Target, a peptidase C-terminal archaeal/bacterial domain-containing protein from Bacteroidota (possibly one domain of it): MLKNSFNLSITLLLLLGGLWSCEEVTDCLNGNYQNLEVVENTYTGRIEVTSRESDPGGDFYGNGDSGTYSFAWVNSHPTADVNFDITTPTGSVQMIIKDCQGVEVLNQTRSAGGNDTFSGVTRRGSAGTWLVSLIFTDFDGDGSYSLSPGD

Starting design, a 94-residue helical minibinder: SEREELKEIFKELKPAVLEMWNQGLSKDKLMALFSMLAEMVARMAKQKGYSLKLAYELFMEFIESVKEALDGQVDEEVVEDAKEDVEDIFEAAQ

The site had a hydrophobic part, including target F6, L12, L16, W20, V25 and L29, and a more polar loop around target S76 and H77. Binder helix 1 lay against the former, helix 4 met the loop, and helix 2 spanned both. All structures and binding outcomes here were computed, not measured.

## Mutant 1: A16V, Q23E, D85Y

With A16V, Q23E and D85Y, predicted affinity was much higher than at the start. Binder D85 had hydrogen-bonded to target S76 and H77; the tyrosine lay against both and reached target P149, plausibly covering more of the loop with its ring. In helix 1, V16 met target L8, while E23 remained peripheral. This mutant became the incumbent.

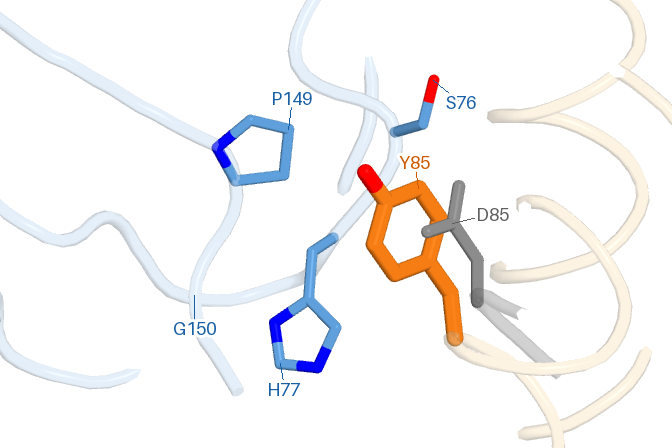
D85Y, with the old side chain gray, the new one orange, and target S76, H77, P149 and G150 blue. Each close-up shows one of several predicted models, with close polar atoms joined by dashes; the description keeps to bonds found in a majority of the models.

## Mutant 2: L13A, D28S, Y85L

L13A, D28S and Y85L made a far poorer predicted binder, and were dropped. Binder L85 no longer reached target P149. In helix 2, S28 still touched target V74 but lacked the hydrogen bonds D28 had made to target N35 and S76. Binder A13 sat against target L12, so the losses at the loops seemed the likelier cause.

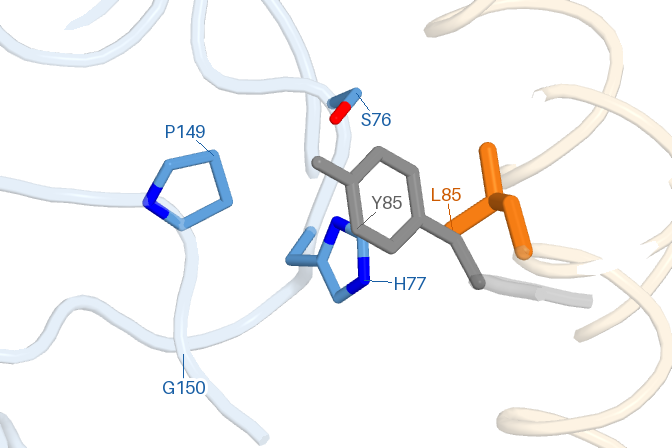
Y85L beside target S76, H77, P149 and G150.

## Mutant 3: V16A, E23Q

Predicted affinity increased greatly with the reversions V16A and E23Q, giving a new incumbent. Their own contacts did not explain it: binder A16 only grazed target S5 and L8, and Q23 had no lasting partner. Elsewhere, binder D28 and D88 gained hydrogen bonds to target S54 and H77, respectively. The design now differed from the start by D85Y alone, isolating that substitution as a large predicted gain.

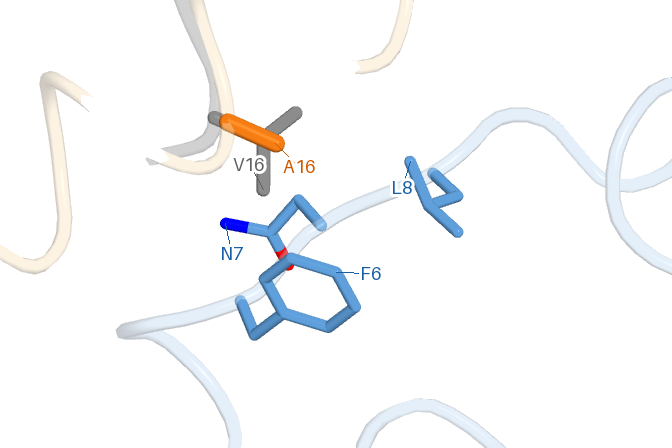
V16A near target F6, N7 and L8.

## Mutant 4: E12V, D28N, I89M

Combining E12V, D28N and I89M decreased predicted affinity sharply, and the incumbent stayed. Binder E12, D28 and I89 had touched target L12, V74 and P78, respectively, with D28 also hydrogen-bonding to target S54 and S76. The mutant could not be placed reliably on the target, leaving the cause unresolved.

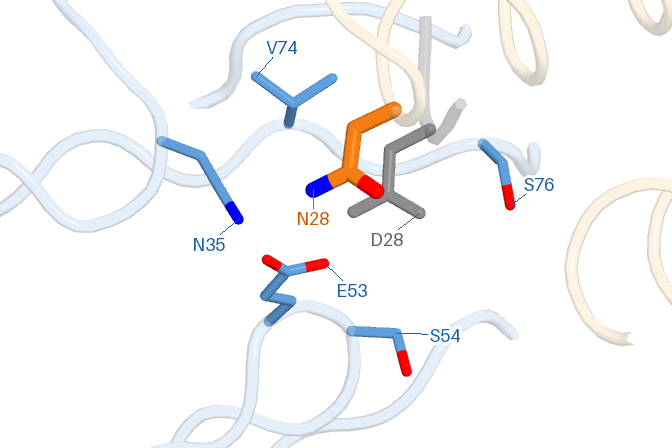
D28N among target N35, E53, S54, V74 and S76.

## Mutant 5: M36I, E64D, A82S, Y85N

The mutant carrying M36I, E64D, A82S and Y85N was a better predicted binder and became the incumbent. In helix 2, M36 had contacted target C28 and L29; the branched isoleucine fitted against target V25, L29 and A127, all nonpolar. Binder N85 traded the ring's reach for hydrogen bonds to the backbone and side chain of target S76, while still touching H77. An amide can both donate and accept, which may suit this loop. Binder positions 64 and 82 made no consistent contact, so I36 and N85 were the likelier contributors, though neither was isolated.

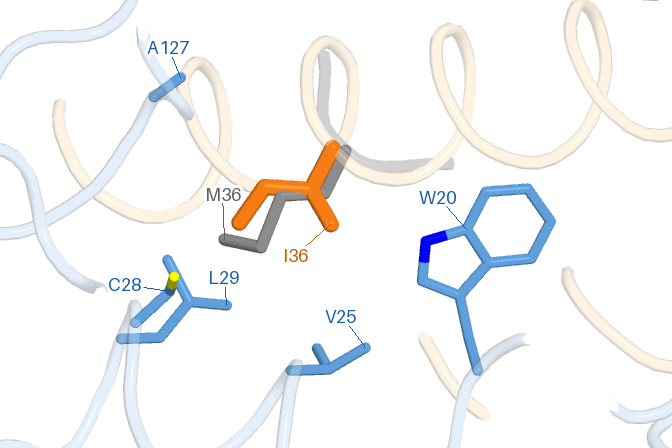
M36I with target W20, V25, C28, L29 and A127.

## Mutant 6: I9T, L13H, M20Q, K29T

Predicted affinity was far lower with I9T, L13H, M20Q and K29T, and none was kept. The binder shifted: T9 lost target L12, H13 retained it, and Q20 met target S5 instead of F6. Binder T29 lacked the lysine's hydrogen bond to the target L29 backbone. Making helix 1 more polar probably matched it poorly to the greasy surface opposite.

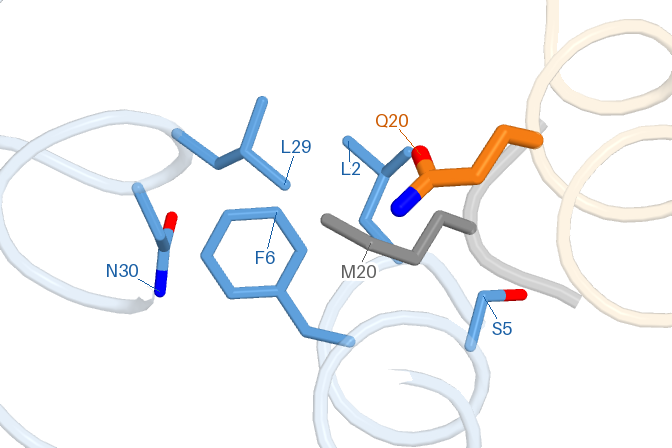
M20Q near target S5, F6 and L29.

## Mutant 7: L13F, L37R

L13F with L37R gave a much poorer predicted binder, so the incumbent stood. Binder L13 and L37 had rested on target L12 and F6. In the altered pose, F13 had no stable partner and R37 only brushed target V25, while binder I36 lost target L29. Extra bulk and a charge may have disrupted the hydrophobic fit.

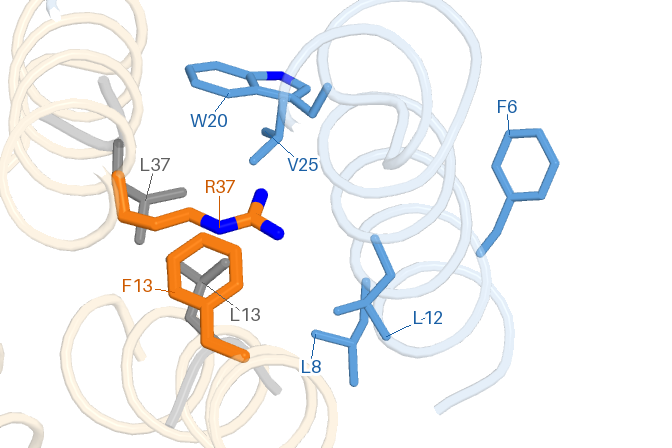
L13F and L37R with target F6, L8, L12, W20 and V25.

## Mutant 8: E8T, A32R, N85L

Predicted affinity decreased steeply with E8T, A32R and N85L, which were discarded. No dependable complex emerged. Binder E8 had made no regular contact, but A32 had sat against target A127, where arginine might not fit. Leucine at binder position 85 also could not supply the amide's hydrogen bonds to target S76.

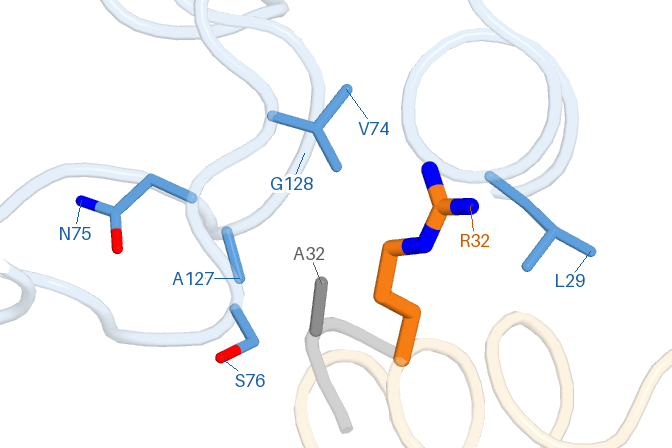
A32R beside target L29, V74, S76 and A127.

## Mutant 9: A16K, M44I, I89Y

A16K, M44I and I89Y left predicted affinity much lower, and the incumbent remained. Binder K16 lost the alanine's contact with target F6, and I44 met target L14 and G18 rather than L16. Binder Y89 kept target P78. The whole binder moved, perhaps because the new charge or shapes fitted the original arrangement poorly.

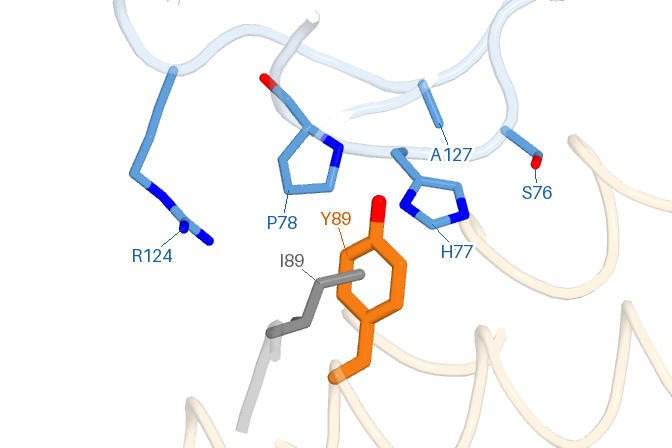
I89Y near target H77, P78 and R124.

## Mutant 10: V17M, K29A, D88E

A poorer predicted binder resulted from V17M, K29A and D88E, and it was set aside. The longer binder E88 kept the hydrogen bond to target H77 and added a salt bridge with target R124. However, binder A29 lost the lysine's hydrogen bond to the target L29 backbone and most of its packing on L29 and V74, possibly outweighing that gain. Binder position 17 lost only a glancing contact with target F6.

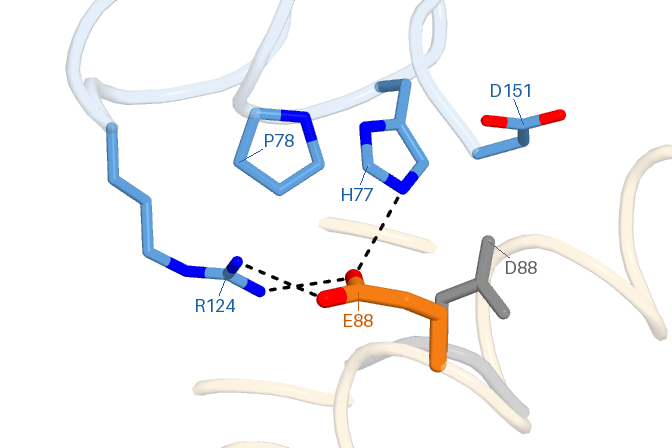
D88E with target H77, P78, R124 and D151.

## Mutant 11: S35Y, M44F

With S35Y and M44F, predicted affinity was far lower, and neither was retained. Binder Y35 exchanged the serine's hydrogen bond to the target S76 backbone for one to R124, and lay against target P78 and A127. Binder F44 touched target L19 instead of L16. Helix 4 residues N85, D88 and I89 all lost loop contacts, suggesting that the tyrosine crowded them out.

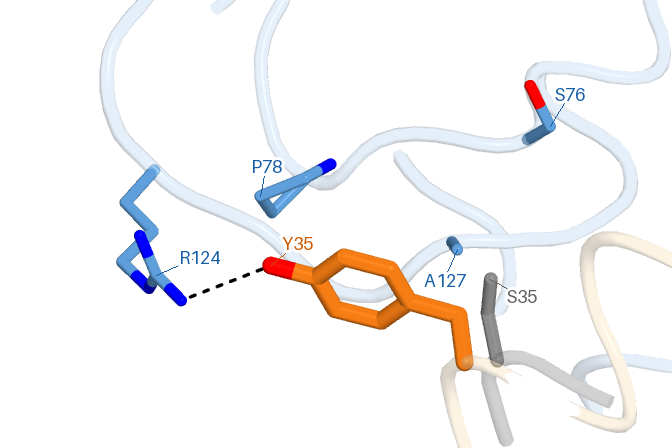
S35Y among target S76, P78, R124 and A127.

## Mutant 12: M20F, S35R

M20F and S35R decreased predicted affinity greatly, leaving the incumbent in place. Local contacts did not explain this: binder F20 kept target F6 and added N4, S5 and L29, while binder R35 still bonded to the target S76 backbone. Elsewhere, binder E39 lost its salt bridge with target R124, conceivably disturbed by the new positive charge, and binder I36 lost target A127.

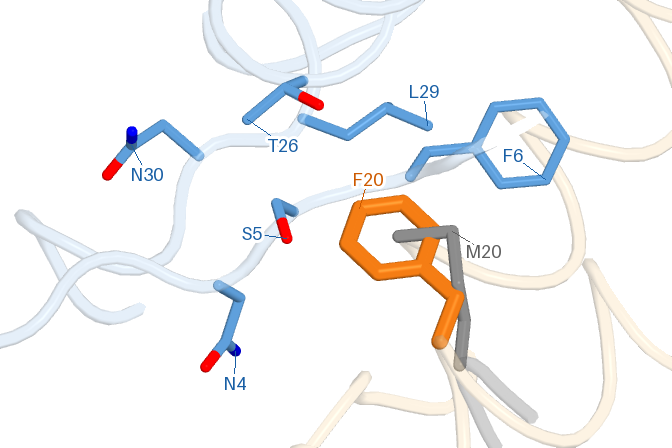
M20F beside target N4, S5, F6 and L29.

## Mutant 13: E5R, A16Y, I89L

The combination of E5R, A16Y and I89L was a far poorer predicted binder and was not carried forward. Binder R5 lost target L15, Y16 added target L8 to F6, and L89 stayed on target P78. The hydrogen bond from binder D88 to target H77 disappeared. These modest changes did not clearly account for so large a drop.

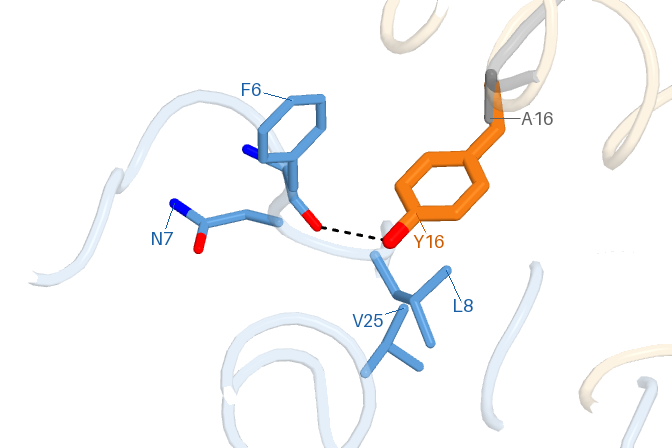
A16Y near target F6, N7, L8 and V25.

## Mutant 14: M31K, I89V

Predicted affinity was essentially unchanged by M31K and I89V, so the incumbent was kept. Binder K31 only skimmed target S76, where methionine had packed, and the smaller V89 still reached target P78. The salt bridge between binder E39 and target R124 vanished here too, suggesting that its loss alone did not explain mutant 12.

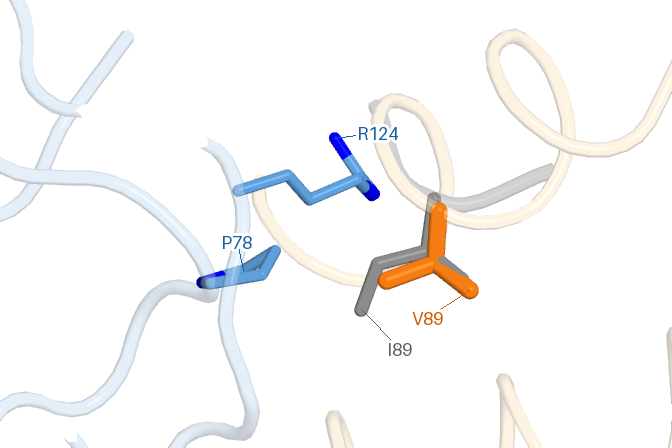
I89V with target P78 and R124.

## Mutant 15: K29I, S35Q, R43Y

K29I, S35Q and R43Y gave much lower predicted affinity and were rejected. The mutant's placement was too uncertain to read contacts. Binder K29 and S35 had hydrogen-bonded to the target backbone at L29 and S76, and binder R43 had leaned on target L19. Disturbing these points together may have unseated helix 2.

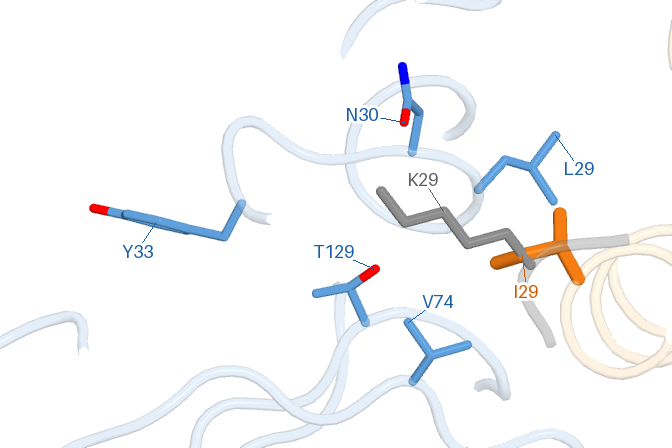
K29I among target L29, N30, Y33, V74 and T129.

## The resulting design

Mutant 5 was the best overall, a far better predicted binder than the start, with a confidently modelled interface. Its net substitutions were M36I, E64D, A82S and D85N.

Final sequence: SEREELKEIFKELKPAVLEMWNQGLSKDKLMALFSILAEMVARMAKQKGYSLKLAYELFMEFIDSVKEALDGQVDEEVVEDSKENVEDIFEAAQ

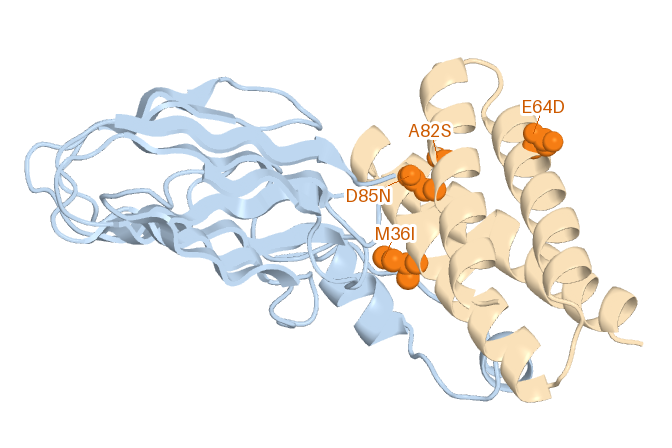
The final complex, with the target pale blue, the binder pale orange, and side chains that differ from the start as orange spheres.

The predictions favored moderately sized nonpolar side chains against the target's hydrophobic region: binder I9 and L13 at target L12, binder A16, M20, L33 and L37 around target F6, and binder I36 at target V25 and L29. Helix 2 fared best with D28, small residues at A32 and S35, and K29 reaching the target backbone. At the target S76–P78 loop, binder position 85 favored tyrosine over aspartate, the only isolated substitution, while the best design used a hydrogen-bonding asparagine there, alongside D88 and I89. Valine appeared tolerable at 89.

The predictions disfavored mutants that put polar or charged groups on the binder's hydrophobic face, enlarged positions 16, 32 or 35, replaced K29, or placed leucine at 85. Those substitutions all came in combinations, so each caution remains an inference.